The target was the molybdopterin synthase sulfur carrier subunit from Rhodopirellula.

Target sequence: MNEPRSIEVLLFAGASEAADGADRVIVQSHENTTASDLMKQLADQYAALAPLAQRSRLAIDQKYVSPSHVIQPGAEVALIPPVSGG

Starting nanobody (VHH) sequence, numbered sequentially along the chain: QLQLVESGGGLVQAGGSLRLSCTASGFSLLMGWFRQGPGKEREFVASIIWDDGRPYYADSVKGRFTISRDNAKNTLYLQMNSLKSEDTAVYYCAAITGNIVRNYRDESSYDYWGKGTRVTVSS

In silico complex, binder last:
Amino acid sequence: MNEPRSIEVLLFAGASEAADGADRVIVQSHENTTASDLMKQLADQYAALAPLAQRSRLAIDQKYVSPSHVIQPGAEVALIPPVSGG
Amino acid sequence: QLQLVESGGGLVQAGGSLRLSCTASGFSLLMGWFRQGPGKEREFVASIIWDDGRPYYADSVKGRFTISRDNAKNTLYLQMNSLKSEDTAVYYCAAITGNIVRNYRDESSYDYWGKGTRVTVSS
């Protein structure tokens, strides 16, 4: 019984560049979305971000989280791309 | 097909106020306003996430314009205060109907557009 919920995902560095300069992406999801669920949604629904998303991590409230972490309302979500030099 | 109909444009003196409305025929994830001044490219003004009411503004209008919506009437509003001559433009209502907003500042992210309403600010 999941209520629809929009999740704002902040984009930095290479993620912002891959998104044509956007500073964030807004994804319609639900109240029980996990970190892994959101990463899959981003990769599936935004083709330009998909290659980078597969090599990136989500930070929630400025900390990396487990794939099963449930994203709470009002949480700050960011897509953290790998550092250059890889 | 989502239809968007703007209203509320007109002639107003600098320092004055206007409220624009946009009635939508269906559901949207995000709606917003763009404007095109004489001889200029169309530019982002403001947008609002429909389900939670979170607004976003262009820097040039922040503090002077307020975007809002009325879910019951399926209507988007733009309250424009402290109007300046550079606010003279045709104002367009626009909507995103998918499940993702790729860039709310980029007009290519918006699926549907109204025909616009003209705002003229005289000095």
């Amino acid at each position: 019984m999941n209520e629809p919920r929009s999740i704002e995902v902040l984009l930095f560095a290479g993620a912002s560049e891959a998104a044509d300069g956007a500073d964030r992406v807004i994804v319609q999801s639900h109240e029980n979305t996990t970190a892994s669920d959101l990463m899959k949604q981003l990769a599936d629904q935004y083709a330009a971000l998909a290659p980078l998303a597969q090599r990136s991590r989500l930070a929630i409230d400025q900390k990396y989280v487990s794939p099963s972490h449930v994203i709470q309302p009002g949480a700050e979500v960011a897509l953290i791309p790998p550092v250059s030099g890889g | 097909q989502l239809q968007l109909v703007e209203s509320g444009g007109g002639l107003v003196q600098a320092g004055g106020s206007l409220r624009l409305s946009c009635t939508a025929s269906g559901f949207s994830l995000l709606m917003g306003w763009f404007r095109q001044g004489p001889g200029k490219e169309r530019e982002f003004v403001a947008s609002i996430i429909w389900d939670d009411g979170r607004p976003y503004y262009a820097d040039s209008v922040k503090g002077r314009f307020t975007i809002s919506r009325d879910n019951a009437k399926n209507t988007l509003y733009l309250q424009m205060n402290s109007l300046k001559s550079e606010d003279t433009a045709v104002y367009y209502c626009a909507a995103i109907t998918g499940n993702i907003v790729r860039n709310y500042r980029d007009e290519s992210s918006y699926d549907y557009w109204g025909k616009g309403t003209r705002v003229t600010v005289s000095s």

All structures and binding outcomes described here were predicted computationally rather than measured.

## Variant 1: Y56S

Y56S, at the end of the binder's CDR2, was predicted to diminish binding sharply relative to the starting design. The tyrosine had hydrogen-bonded to target E8 and rested against target E8, R24 and I26. The variant could not be placed reliably on the target, probably because serine keeps a hydroxyl but lacks the ring's reach and packing surface.

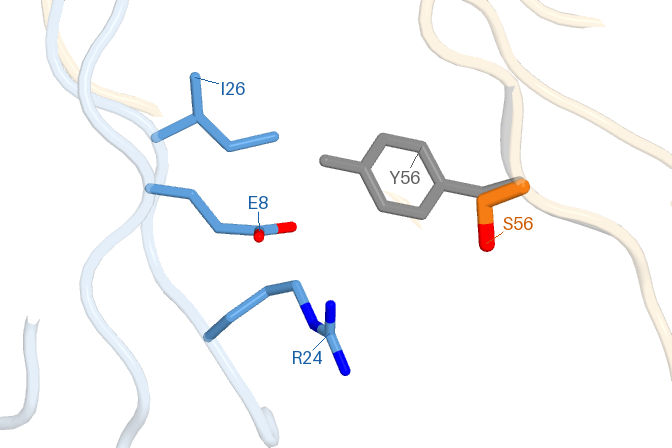
Y56S overlaid on the starting pose, with the old side chain in gray, the new one in orange and target E8, R24 and I26 in blue. Here and below, any dashes link polar atoms that lie close in one sampled model; the description keeps to bonds found in a majority of the models.

## Variant 2: R54Y/I100E

R54Y/I100E came out far behind the starting design in the prediction. Binder R54, in CDR2, had formed a salt bridge with target E8, while I100, in CDR3, had nestled against target V25, V27, Q45 and Y46. No dependable binding mode remained. Either losing the charge pair or pushing a carboxylate into a largely nonpolar patch could have been responsible.

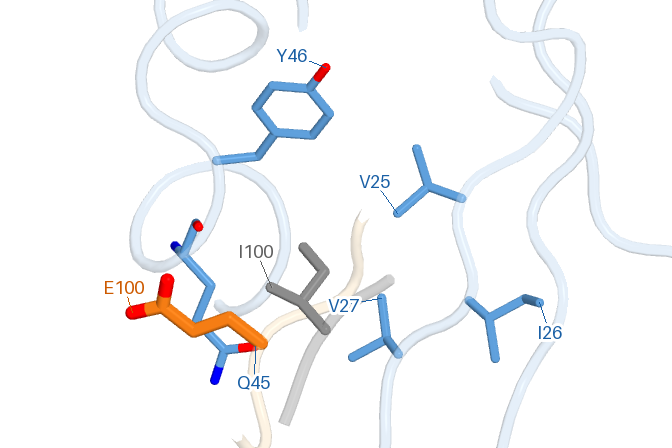
I100E superimposed on the starting pose, with target V25, I26, V27, Q45 and Y46.

## Variant 3: R54Y

R54Y alone was strongly disfavored by the calculation, which left the binder's position uncertain. Tyrosine can donate a hydrogen bond but lacks the positive charge that had paired with target E8. Because this mutation sufficed for a large loss, variant 2 said little about I100E.

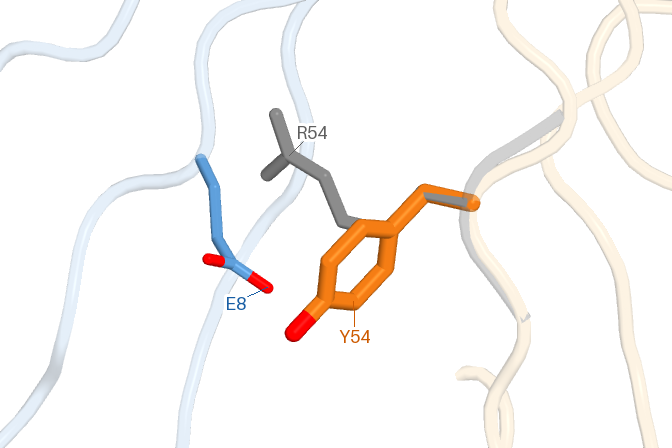
R54Y near target E8, overlaid on the starting pose.

## Variant 4: D51N/N99P

With D51N/N99P, the modelled interface deteriorated severely and no longer had a well-defined geometry. Binder D51, in CDR2, had hydrogen-bonded to target S6, and N99, in CDR3, had made a main-chain hydrogen bond with target Q28. Proline lacks an amide hydrogen and constrains the backbone, so it may have disturbed that pairing, although neutralizing D51 could also have contributed.

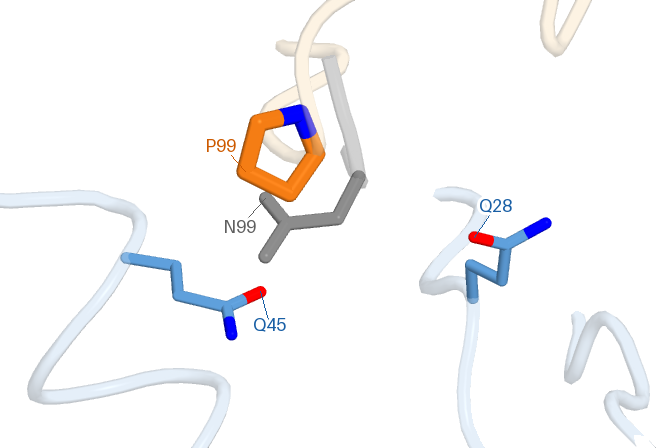
N99P placed on the starting pose beside target Q28 and Q45.

## Variant 5: R54A

R54A was predicted to impair binding greatly. The truncation removed the group that had bridged to target E8, and no reliable complex emerged. Since a small side chain fared poorly just as the bulky tyrosine had, loss of the arginine interaction was a likelier cause than crowding.

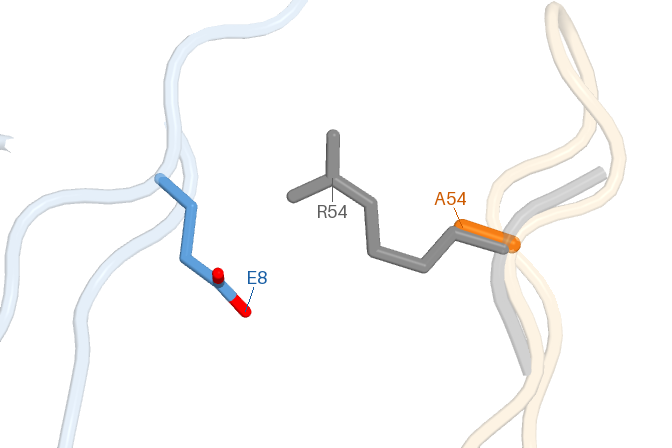
R54A and target E8, with the variant superimposed on the starting pose.

## Variant 6: D106R

D106R, in CDR3, was predicted to boost binding and replaced the starting design as the running best. The aspartate had made no persistent contact with the target, whereas the arginine formed a salt bridge with D20 in a target loop. A longer, positive side chain apparently reached an acidic partner that aspartate could not use.

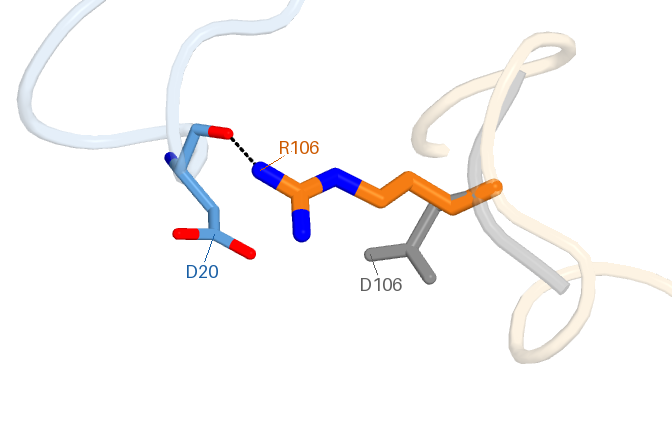
D106R shown with target D20.

## Variant 7: L29H/D51F

The calculation strongly disfavored L29H/D51F relative to the running best. Binder L29, in CDR1, had only grazed target S6, I26 and Q28, while D51 had hydrogen-bonded to both the backbone and side chain of S6. A phenyl ring cannot make those bonds, which may explain why the binder found no settled position, but the histidine's effect was not isolated.

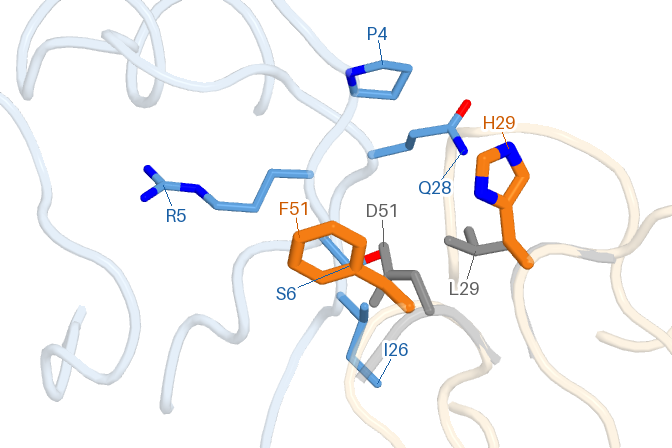
L29H/D51F overlaid on the earlier pose, with target P4, R5, S6, I26 and Q28.

## Variant 8: R54N/V101I

R54N/V101I fell far behind in the prediction and gave no trustworthy complex. Asparagine could not preserve the salt bridge from binder R54 to target E8, consistent with the earlier losses at this position. Binder V101, in CDR3, had packed against target I26 and paired with its backbone. Whether an extra methylene group was tolerated there remained unresolved.

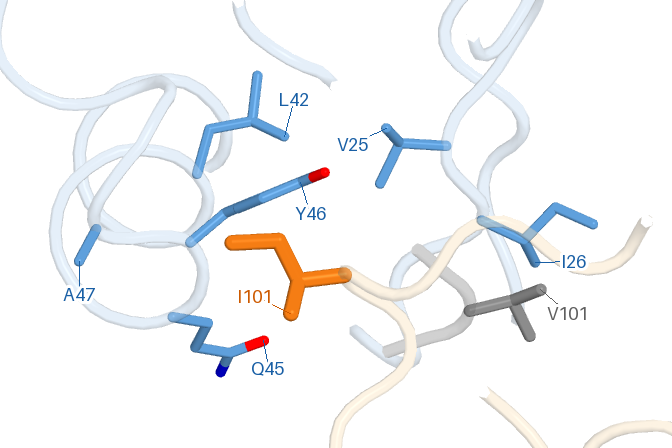
V101I superimposed on the earlier pose among target V25, I26, L42, Q45, Y46 and A47.

## Variant 9: L29T/I100L

L29T/I100L came out ahead in the prediction, and both mutations joined D106R in the running best. Binder T29 packed against target Q28, where leucine had made only glancing contact, and a small polar side chain may suit that glutamine better. Binder L100 kept contact with target Q45 and Y46 but, in this model, not with V25 or V27. The contacts thus did not fully explain the gain, and neither mutation could be credited alone.

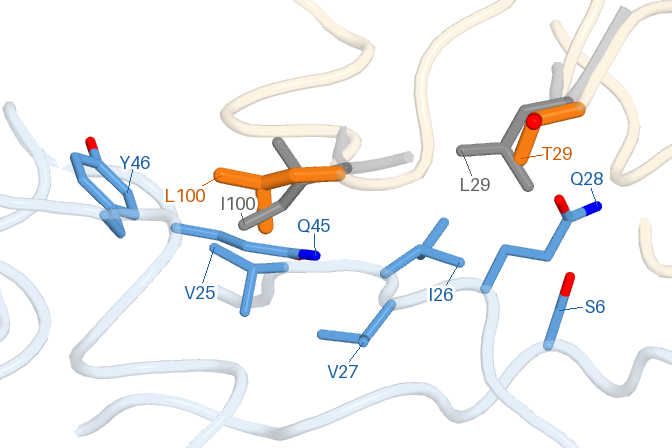
L29T/I100L with target S6, V25, I26, V27, Q28, Q45 and Y46.

## Variant 10: D51T/R54N

D51T/R54N was predicted to diminish binding substantially. Binder T51 still hydrogen-bonded to the side chain of target S6 but lost the bond to its backbone, and N54 made a hydrogen bond to target E8 in place of the salt bridge. New packing of binder I49 against E8 and binder N99 against target Q28 did not compensate. Neutral polar groups appeared to be poor substitutes for the charged ones, even with the same partners.

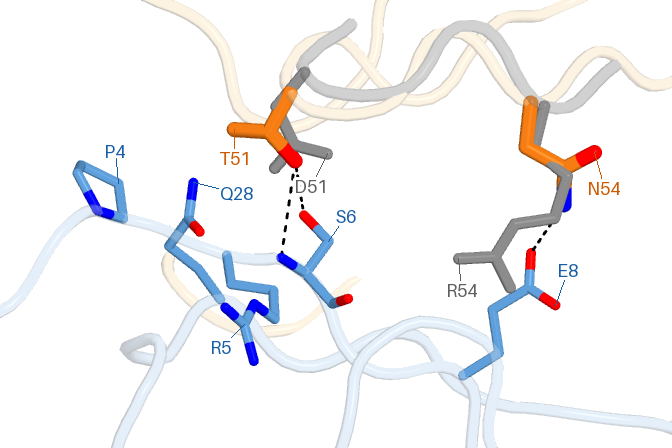
D51T/R54N alongside target P4, R5, S6, E8 and Q28.

## Variant 11: D51S/Y56W

The modelled interface deteriorated markedly with D51S/Y56W, leaving the binder's orientation in doubt. Serine was probably too short to reproduce the bonding of binder D51 to target S6. Tryptophan remained aromatic but lacked the hydroxyl that Y56 had offered target E8, and its larger ring may have fitted less well against target I26.

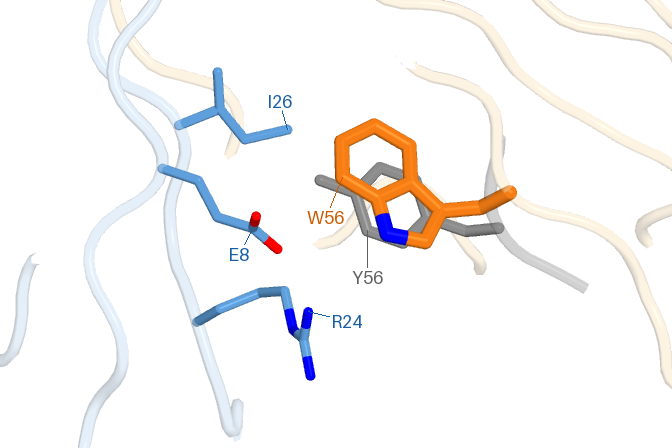
Y56W next to target E8, R24 and I26.

## Variant 12: L30N/D51I

L30N/D51I was heavily disfavored by the calculation, and its contacts could not be assigned reliably. Binder L30, in CDR1, had merely brushed target I26. Isoleucine at position 51 removed the group that hydrogen-bonded to target S6, a plausible cause, though a polar residue at position 30 might also have unsettled CDR1.

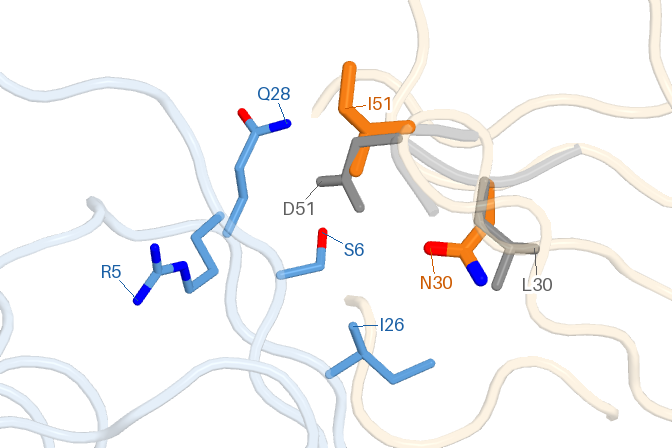
L30N/D51I placed on the earlier pose, with target R5, S6, I26 and Q28.

## Variant 13: L100F/Y104Q

The CDR3 pair L100F/Y104Q was predicted to impair binding severely. Binder L100 had lain against target Q45 and Y46, and Y104 against target R24. No clear binding mode survived. Phenylalanine may have been too bulky for the leucine's site, or glutamine may have lacked the flat surface that an aromatic ring presents to arginine.

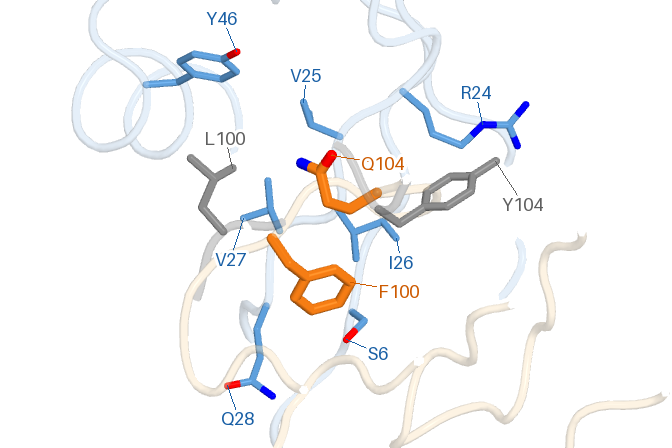
L100F/Y104Q overlaid on the earlier pose, with target S6, R24, V25, I26, V27, Q28 and Y46.

## Variant 14: L30T/Y104W

In the prediction, L30T/Y104W came out well behind the running best. The binder's placement became too uncertain to tell whether W104 still met target R24 as the tyrosine had. The larger ring may not have fitted, but threonine at position 30 could also have been costly, despite the leucine's slight contact with target I26.

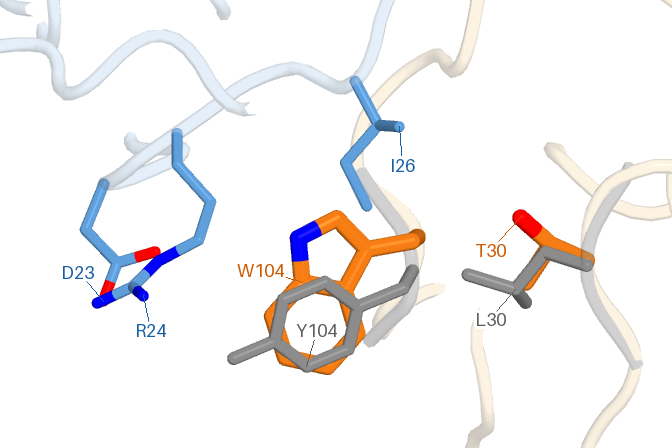
L30T/Y104W superimposed on the earlier pose near target D23, R24 and I26.

## Variant 15: Y104R

Y104R by itself was predicted to diminish binding greatly. It replaced the ring that had packed against target R24 with a like-charged side chain, and no credible complex resulted. Lost packing, charge repulsion or both could account for this, and the single mutation showed that position 104 mattered independently.

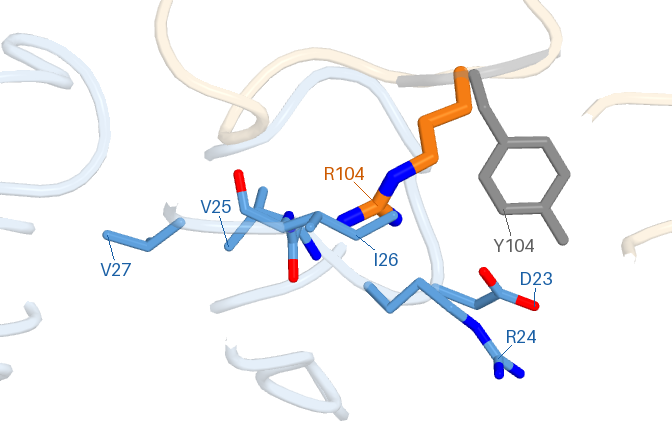
Y104R placed on the earlier pose beside target D23, R24, V25, I26 and V27.

## Variant 16: T29L/L30V

With T29L/L30V, the modelled interface deteriorated sharply and became ill-defined. Binder T29 had packed against target Q28, while L30 had only skimmed target I26. Earlier designs had formed a defined complex with L29, so suspicion fell partly on L30V, perhaps acting through loop shape. The direct contacts did not explain so large a loss.

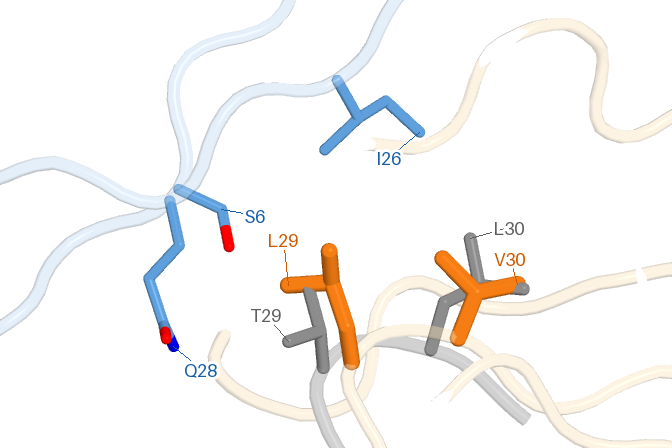
T29L/L30V with target S6, I26 and Q28.

## Variant 17: D51A

D51A was strongly disfavored by the calculation. The binder stayed on the target, but alanine made only marginal contact with target S6, where aspartate had hydrogen-bonded to both backbone and side chain. This isolated change suggested that those bonds were important, in keeping with every double mutant that had replaced D51.

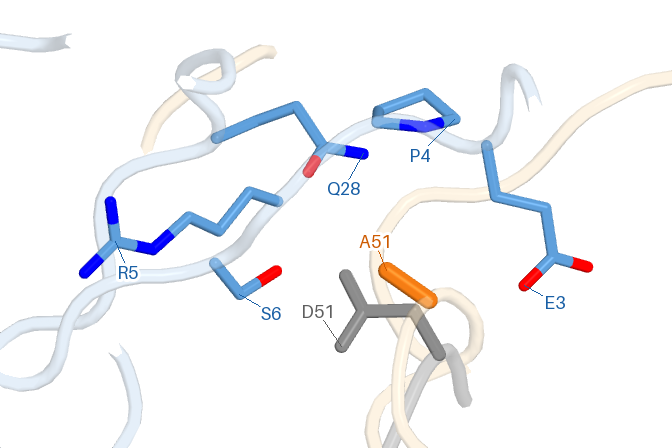
D51A facing target E3, P4, R5, S6 and Q28.

## Variant 18: V101M

V101M came out far behind in the prediction, with no dependable placement of the binder. Valine had packed against target I26 while its main chain hydrogen-bonded to that of I26. Methionine has the same backbone groups, so the loss presumably arose from its longer, flexible side chain, which may crowd the site or support an extended backbone less well than β-branched valine.

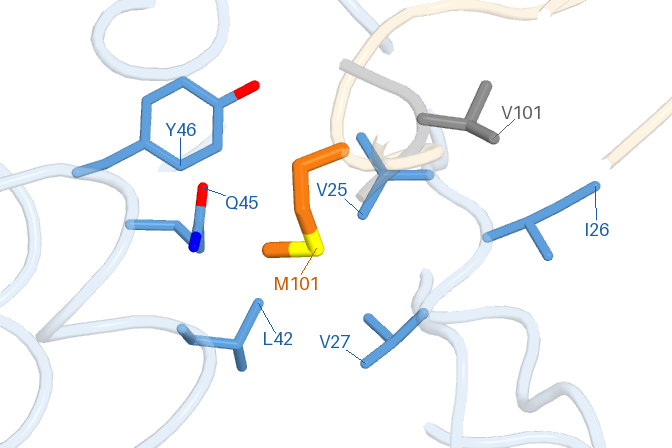
V101M among target V25, I26, V27, L42, Q45 and Y46.

## Variant 19: D52I/N99E

D52I/N99E was predicted to improve binding and became the running best. In CDR2, D52 had scarcely reached target S6, whereas I52 packed against target S6 and G74. Binder E99 kept the main-chain bond to target Q28, added packing there and hydrogen-bonded to Q45 in a target helix.

Elsewhere, binder I49 and R54 gained packing against target E8, as did D51 against S6, while Y56 lost contact with target I26. A closer fit of CDR2 and the longer reach of glutamate may both have helped, but their contributions were not separated.

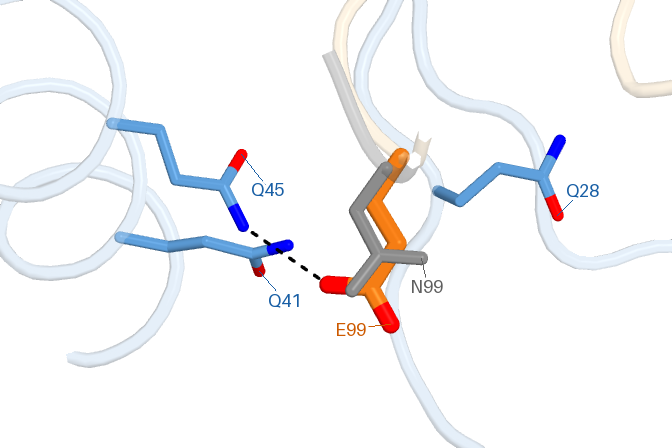
N99E with target Q28, Q41 and Q45.

## Final design

The best design overall was variant 19, which carried L29T/D52I/N99E/I100L/D106R. It came out far ahead of the starting design in the prediction, and its interface was modelled with confidence.

Final sequence: QLQLVESGGGLVQAGGSLRLSCTASGFSTLMGWFRQGPGKEREFVASIIWDIGRPYYADSVKGRFTISRDNAKNTLYLQMNSLKSEDTAVYYCAAITGELVRNYRRESSYDYWGKGTRVTVSS

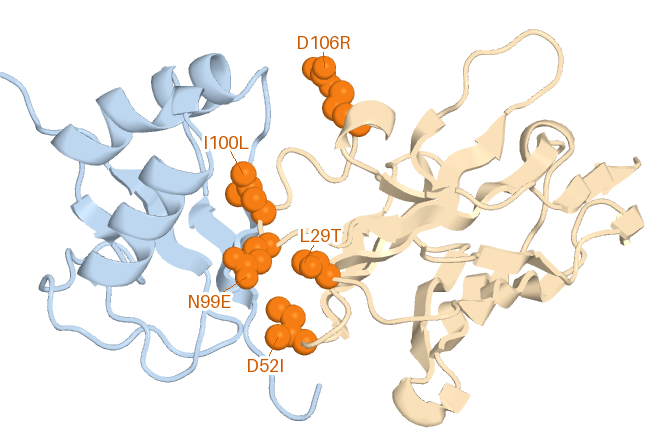
The final complex, with the target in pale blue, the binder in pale orange and side chains differing from the start as orange spheres.

## What the predictions favored

In the binder's CDR2, the predictions favored aspartate at 51 to hydrogen-bond with target S6, arginine at 54 to pair with target E8, and tyrosine at 56 to bond with E8 and lie against target R24. In CDR3, they favored main-chain pairing of positions 99 and 101 with target Q28 and I26, with a compact valine at 101. An aliphatic residue at 100 suited the patch around target V25, Q45 and Y46, and tyrosine at 104 suited R24.

Predicted gains came with these features intact. Arginine at 106, opposite target D20, helped on its own. Threonine at 29 with leucine at 100, and isoleucine at 52 with glutamate at 99, were favored as pairs.

The changes to avoid, according to the predictions, were removing the charged groups of binder D51 or R54, shrinking Y56 to serine, lengthening V101 to methionine and placing arginine at 104. Substitutions of L30, proline at 99, glutamate or phenylalanine at 100, and tryptophan at 56 or 104 appeared only in disfavored double mutants, so the case against each was less certain.